# Mutating a nanobody against HypA

The target is the bacterial hydrogenase maturation nickel metallochaperone HypA.

Target sequence: MHDLHEADRILKLVLDHAERNNFKKVTKIIIGLGNIIEHGLNIDPDNLKFNISMLARETKADEAEIVVEKIDGDTWELKEIEGDKNI

Starting nanobody, numbered sequentially along the chain: EVQLLESGGGEVQPGGSLRLSCAASGFTISSNAMSWYRQAPGKQREWVSTIYSDGRTSYAESVKGRFTISRDNAKNTLYLQMSSLRAEDTAVYYCARGKTEGGVLIRGDADVWGQGTLVTVKP

All structures and binding outcomes here are computed predictions, and none has been measured in an experiment.

## R to N at position 107

In the binder's CDR3 loop, R107 forms salt bridges with target E80 and E82, lies near the like-charged K28, and makes backbone hydrogen bonds with I81 and G83. What does asparagine do here?

The variant is predicted to bind more weakly than the starting design, which remains the template for further mutations. It cannot be placed confidently on HypA, perhaps because nothing offsets the lost salt bridges.

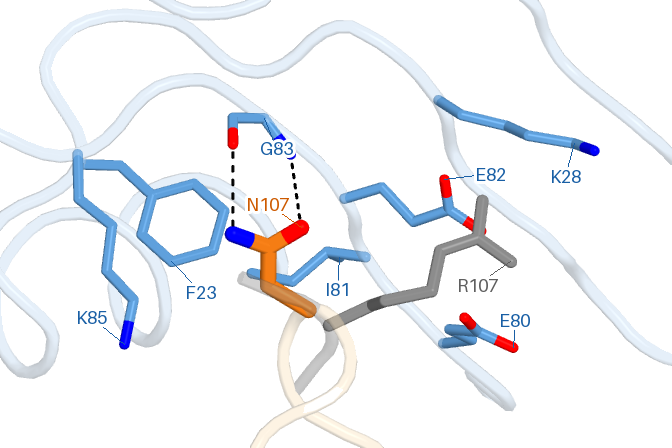
R to N at position 107, with the old side chain gray, the new one orange, and target residues including E80 and E82 blue. Here and below, any dashes link polar atoms that lie close in one sampled model; the text counts only contacts that most of the models share.

## I to V at position 29, E to I at 101, D to E at 109

Binder I29 has no steady contact, E101 bonds with target H17, R20 and N21, and binder D109 pairs with target K85. How does changing all three fare?

The variant scores far below the template and has no reliable pose. Isoleucine cannot make glutamate's polar bonds, a plausible cause, though no mutation is isolated.

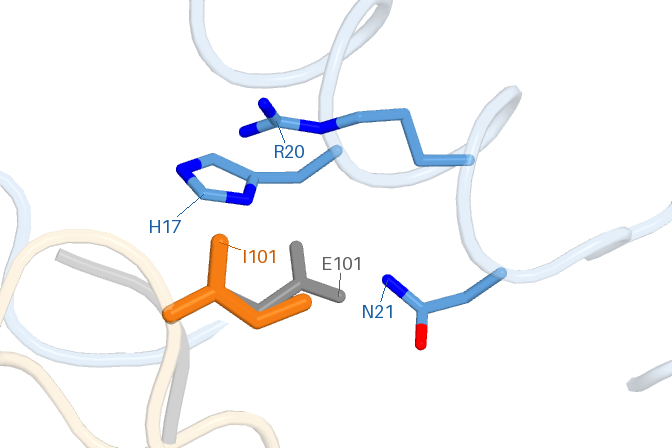
E to I at position 101, overlaid on the earlier pose beside target H17, R20 and N21.

## L to Y at position 105, D to S at 109, A to P at 110

Binder L105 pairs its backbone with target K79 and I81 and rests against E80. Binder D109 bridges to target K85, while A110 has no steady partner. What follows from these mutations?

Predicted binding is tighter, and this variant becomes the template. Y105 keeps leucine's contacts, and S109 lies against target N21 and F23 while hydrogen-bonding to K85. Binder E101 loses its salt bridge to target R20. P110 makes no steady contact but may stiffen the loop; the credit cannot be divided.

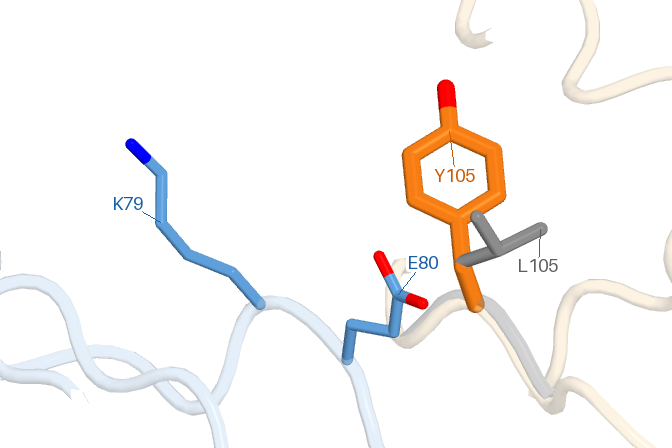
L to Y at position 105, beside target K79 and E80.

## Y to F at position 52, S to T at 109

Binder Y52, in CDR2, hydrogen-bonds to target E80, and S109 contacts target N21, F23 and K85. What happens with one hydroxyl removed and one methyl added?

The variant is predicted to bind much more weakly. F52 only grazes target E80, and T109 retains just target F23. Losing both hydrogen bonds probably contributes.

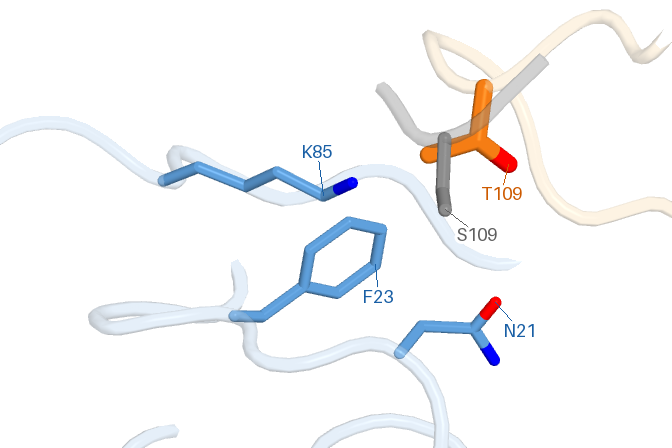
S to T at position 109, near target N21, F23 and K85.

## Y to W at position 52, E to T at 101, S to D at 109

These binder positions all supply hydrogen bonds: Y52 to target E80, E101 to target H17 and N21, and S109 to target K85. How do their replacements compare?

Together they score far below the template, with no dependable placement. The starting design accommodates D109, so suspicion leans toward the bulky tryptophan or the short threonine.

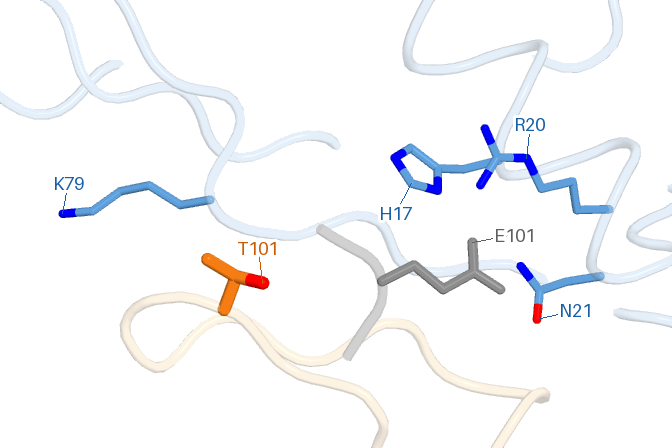
E to T at position 101, overlaid on the earlier pose near target H17, R20 and N21.

## Y to E at position 105, R to Y at 107

Both binder residues pair with the target's backbone. Y105 also lies against target E80, and R107 forms a salt bridge with target E82. What does altering their charges do?

Predicted binding weakens sharply. The backbone bonds survive and Y107 rests against target E80 and E82, but the pose shifts and binder Y52 and S109 lose their hydrogen bonds. Placing E105 near the target's glutamates may cause repulsion.

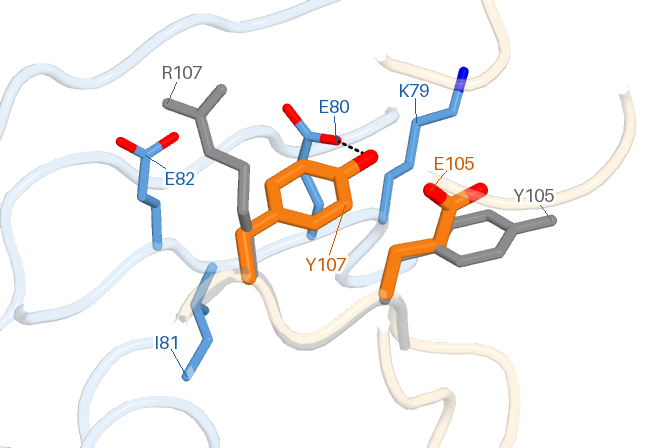
R to Y at position 107 and Y to E at 105, along target K79 to E82.

## K to R at position 99, Y to F at 105, I to N at 106

Binder K99 hydrogen-bonds to target N21, Y105 runs along target K79 to I81, and I106 nestles among target H17, N21, F23 and I81. Where does this variant land?

It lands far below the template, without a trustworthy pose. Polar asparagine in a partly hydrophobic niche is a likely, though unisolated, cause.

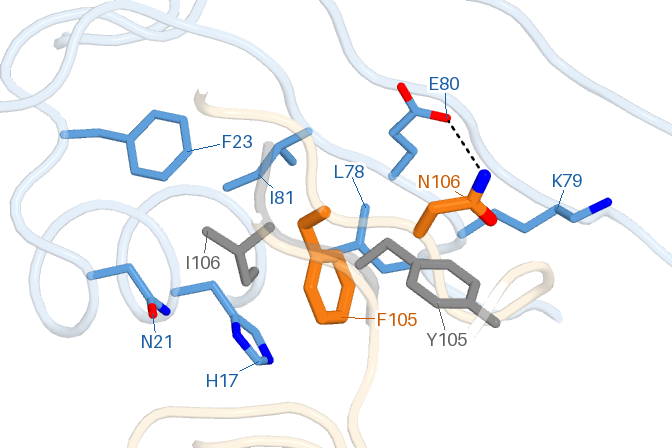
Y to F at position 105 and I to N at 106, with target H17, F23, E80 and I81.

## S to E at position 58, R to N at 107

Binder S58, in CDR2, has no steady contact. R107 holds target E82 through a salt bridge, and I81 and G83 through its backbone. What is the effect of this pair?

The variant is predicted to bind far more tightly and becomes the template. E58 forms a salt bridge with target K85, while N107 keeps the backbone bonds and hydrogen-bonds to target E80 and E82. The binder's framework joins in, R45 engaging target I87 and W47 meeting target K85, although binder Y52 and S109 lose their hydrogen bonds.

Asparagine alone lowers the starting design's score, so its value apparently depends on E58, the mutations already carried forward, or both.

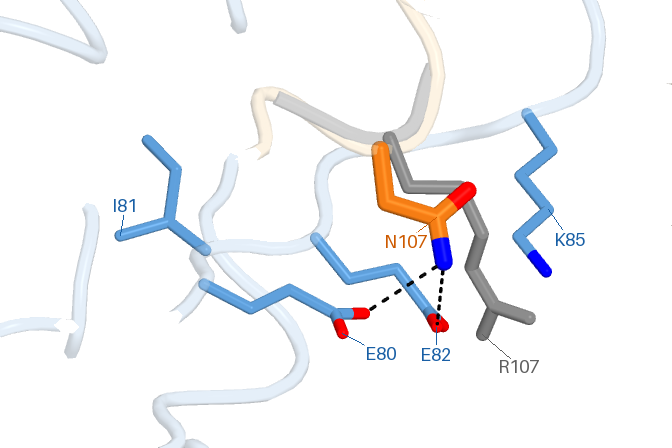
R to N at position 107, with target E80, I81, E82 and K85.

## Y to R at position 52

Binder Y52 now has no steady contact with the target. How does arginine compare?

It scores above the template and is carried forward. R52 forms a salt bridge with target E80, which seems to outweigh having the positive target K28 nearby.

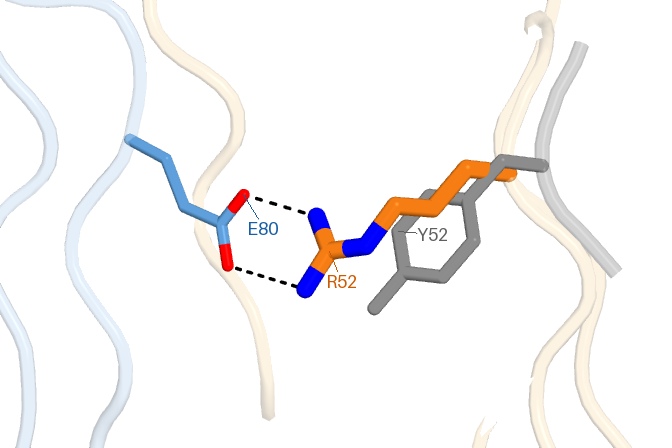
Y to R at position 52, beside target E80.

## K to L at position 99, E to T at 101, N to Q at 107

Binder K99 and E101 bond to the target helix around N21, and N107 to target E80 and E82. What comes of replacing them together?

Much weaker binding is predicted, and the placement is uncertain. Leucine's side chain cannot hydrogen-bond and threonine has less reach than glutamate, so the helix contacts may fail; glutamine's extra length could also matter.

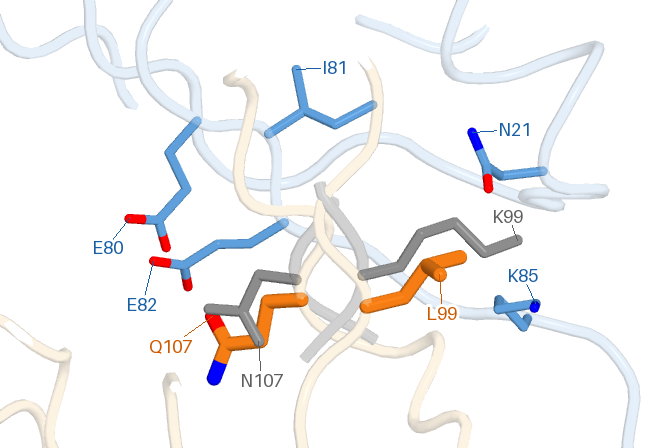
N to Q at position 107 and K to L at 99, with target N21, E80 and E82.

## G to D at position 103

Binder G103 only brushes target L78 and K79. What does an acidic side chain change?

The variant scores about level with the template and is not kept. D103 brushes the same residues, suggesting a peripheral position.

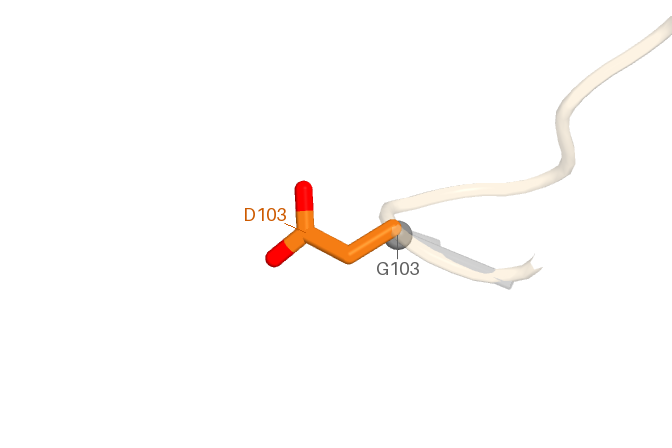
G to D at position 103, with no target residue close enough to draw.

## V to D at position 104, I to Q at 106, G to F at 108

Binder V104 sits against target H17, L78 and E80, and I106 against target H17, N21, F23 and I81. Binder G108 skims target F23, D84, K85 and I87. How does this combination fare?

It falls far below the template, with no convincing pose. Making two hydrophobic contact residues polar probably hurts, and phenylalanine may crowd the space around glycine.

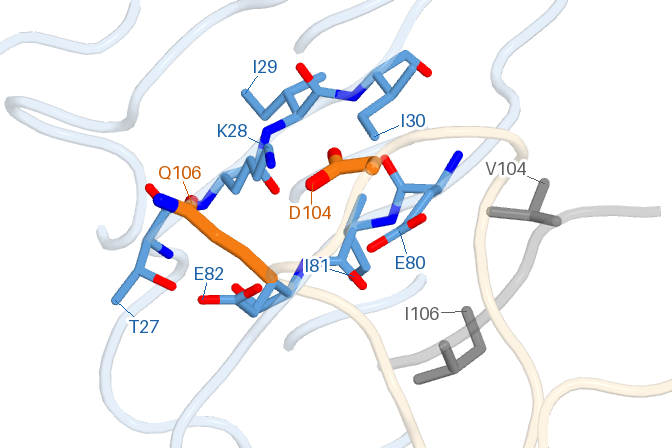
V to D at position 104 and I to Q at 106, overlaid on the earlier pose with target K28, I30, E80 and I81.

## T to Y at position 100

Binder T100 lies in CDR3 without a steady target contact. Does an aromatic ring make a difference?

Predicted binding is essentially unchanged, and the template stays. Y100 also finds no steady partner, which may explain the tie. Elsewhere, binder N107 gains a hydrogen bond to target K85, and W47 loses one to target N86.

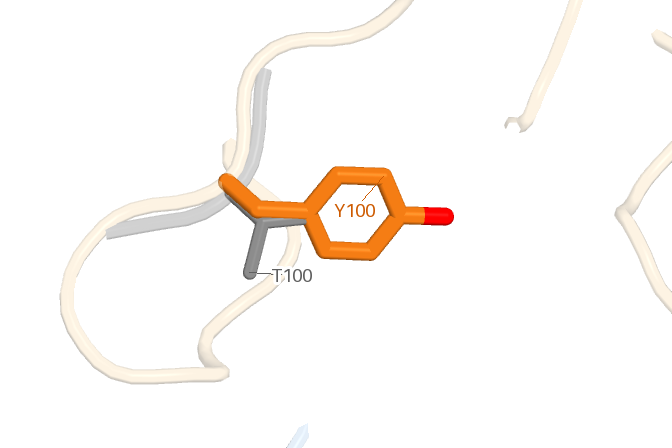
T to Y at position 100, with no target residue within drawing range.

## K to S at position 99, Y to A at 105, N to W at 107

Binder K99 bonds to target N21, Y105 lies against target E80, and N107 bonds to target E80 and E82. What if two shrink while the third grows?

The variant is predicted to bind far more weakly and cannot be positioned reliably. Lost reach, lost packing or tryptophan's bulk could each be responsible.

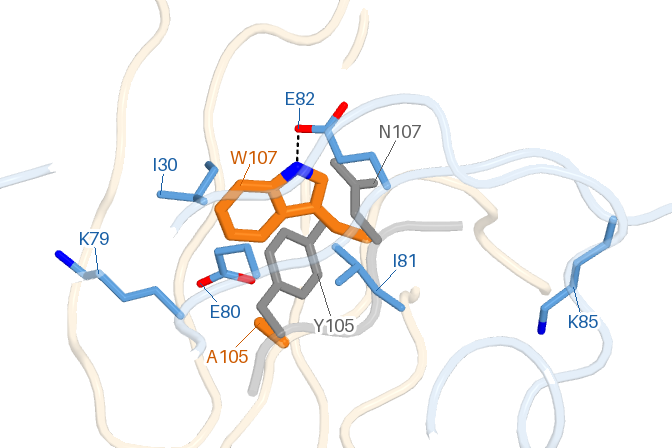
N to W at position 107 and Y to A at 105, along target K79 to E82.

## R to Y at position 56, K to M at 99, N to V at 107

Binder R56 grazes target E69, while K99 hydrogen-bonds to target N21 and N107 to target E80 and E82. How do less polar residues perform?

They score far below the template. Y56 and M99 make only glancing contacts, and V107 keeps its packing and backbone bonds without the side-chain hydrogen bonds. Binder R45 and W47 also release target I87 and K85. The combined losses probably explain the drop.

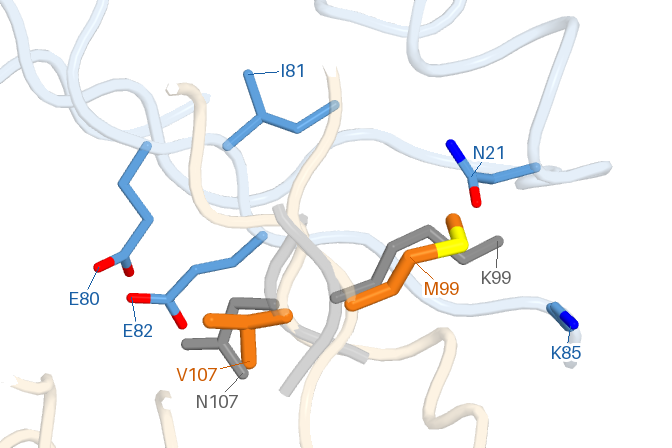
N to V at position 107 and K to M at 99, with target N21, E80 and E82.

## E to K at position 58, V to I at 104

Binder E58 pairs with target K85 but sits near the like-charged E82, and V104 touches target H17, L78 and E80. What do a reversed charge and an extra carbon bring?

Much weaker binding is predicted. K58 gains a salt bridge with target E82 but approaches K28, and I104 keeps valine's contacts. The framework loses target I87 and K85, which may cost more than the new bridge returns.

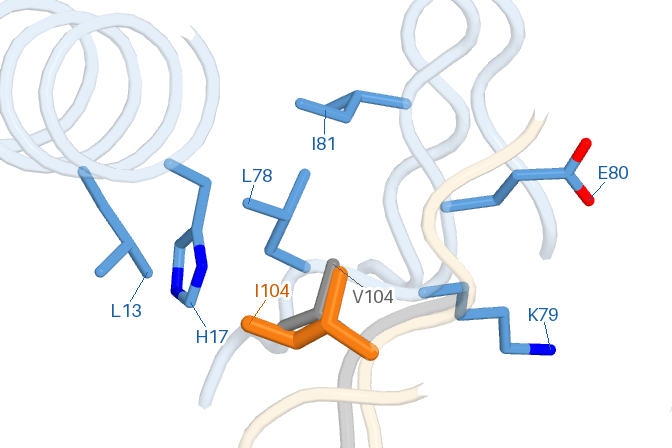
V to I at position 104, among target H17, L78 and E80.

## V to Q at position 104

Binder V104 sits between target H17, on the helix, and L78 and E80, on the strand. How does glutamine fare there?

This single mutation scores far below the template and leaves the pose unresolved. The site appears to prefer a compact hydrophobic side chain to a longer polar one.

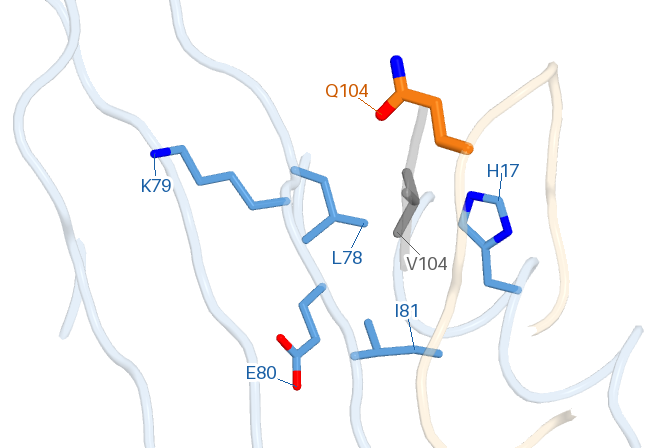
V to Q at position 104, overlaid on the earlier pose with target H17, L78 and E80.

## G to E at position 108

Binder G108 lightly touches target F23, D84, K85 and I87. What results from glutamate?

The variant is predicted to bind much more weakly. E108 makes only faint contacts, and binder R45 and W47 lose target I87 and K85. Glycine's small size or flexibility may let the target's tail settle against the framework.

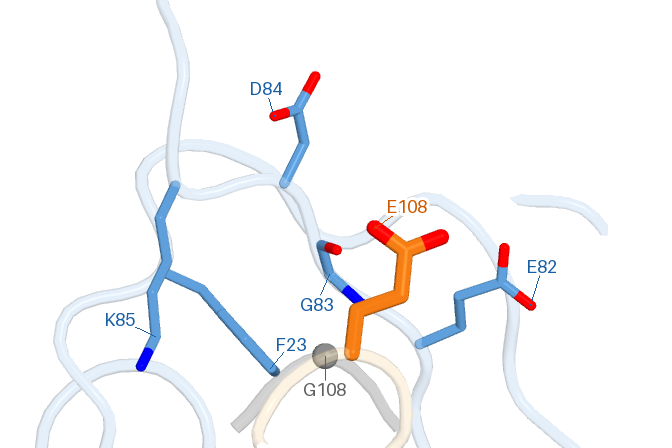
G to E at position 108, near target F23, G83, D84 and K85.

## N to H at position 32, T to Y at 100, G to D at 103

Binder N32, in CDR1, and T100 lack steady contacts, and G103 skims target L78 and K79. What do these mutations do together?

The variant scores above the template and replaces it. H32 and Y100 have no steady partners, and D103 merely grazes target K79, so contacts do not explain the gain. Y100 and D103 are each neutral alone, leaving H32 or the combination as possible causes.

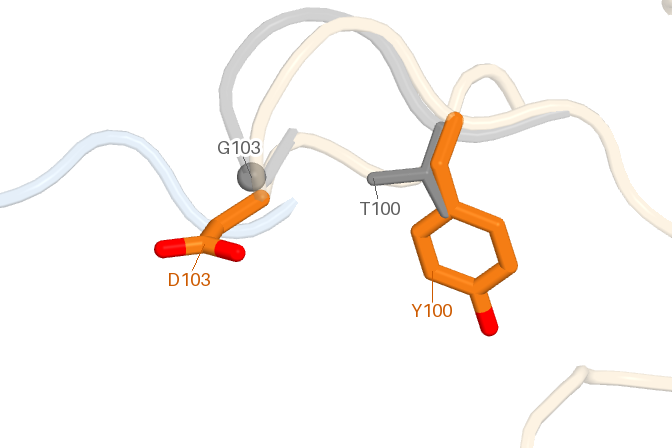
G to D at position 103 and T to Y at 100, with no target residue near enough to draw.

## What HypA wants from a binder

This last variant is the best overall and is predicted to bind far more tightly than the start, with a confidently modelled interface. It carries H32, R52, E58, Y100, D103, Y105, N107, S109 and P110.

Final sequence: EVQLLESGGGEVQPGGSLRLSCAASGFTISSHAMSWYRQAPGKQREWVSTIRSDGRTEYAESVKGRFTISRDNAKNTLYLQMSSLRAEDTAVYYCARGKYEGDVYINGSPDVWGQGTLVTVKP

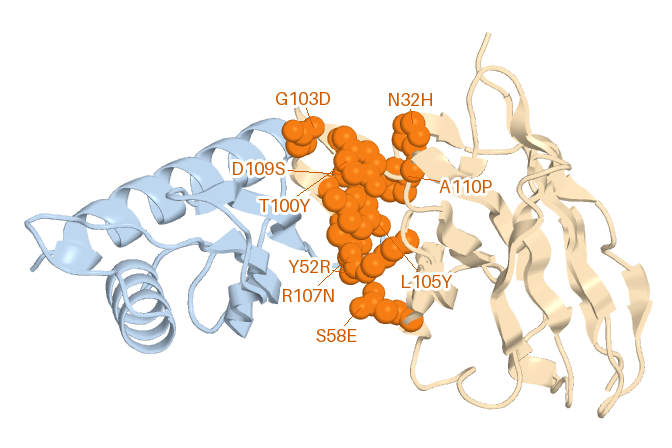
The final complex, with the target pale blue, the binder pale orange, and side chains that differ from the start as orange spheres.

The predictions favor a CDR3 whose backbone at positions 105 and 107 pairs with target K79, I81 and G83. Hydrophobic V104 and I106 fit between the target's helix and strand, Y105 rests against target E80, and the long, charged K99 and E101 bond to the helix.

Around this core, they favor polar partners for the target's charges. Binder R52 pairs with target E80, R56 with target E69, and E58 with a target lysine, K85 at first and K28 in the final model. In that setting, N107 hydrogen-bonds to target E80 and E82. Framework Y37, R45, W47 and W113 hold the target's tail at K85 and I87.

The clearest things to avoid are glutamine at binder position 104, glutamate at 108, and giving up R107 without supporting changes. Combined mutations also argue, less directly, against polar residues at 106, an acid at 105, and removing the hydrogen bonds at 99 and 101. Every variant that gives up the framework's contacts with the tail scores far below its template.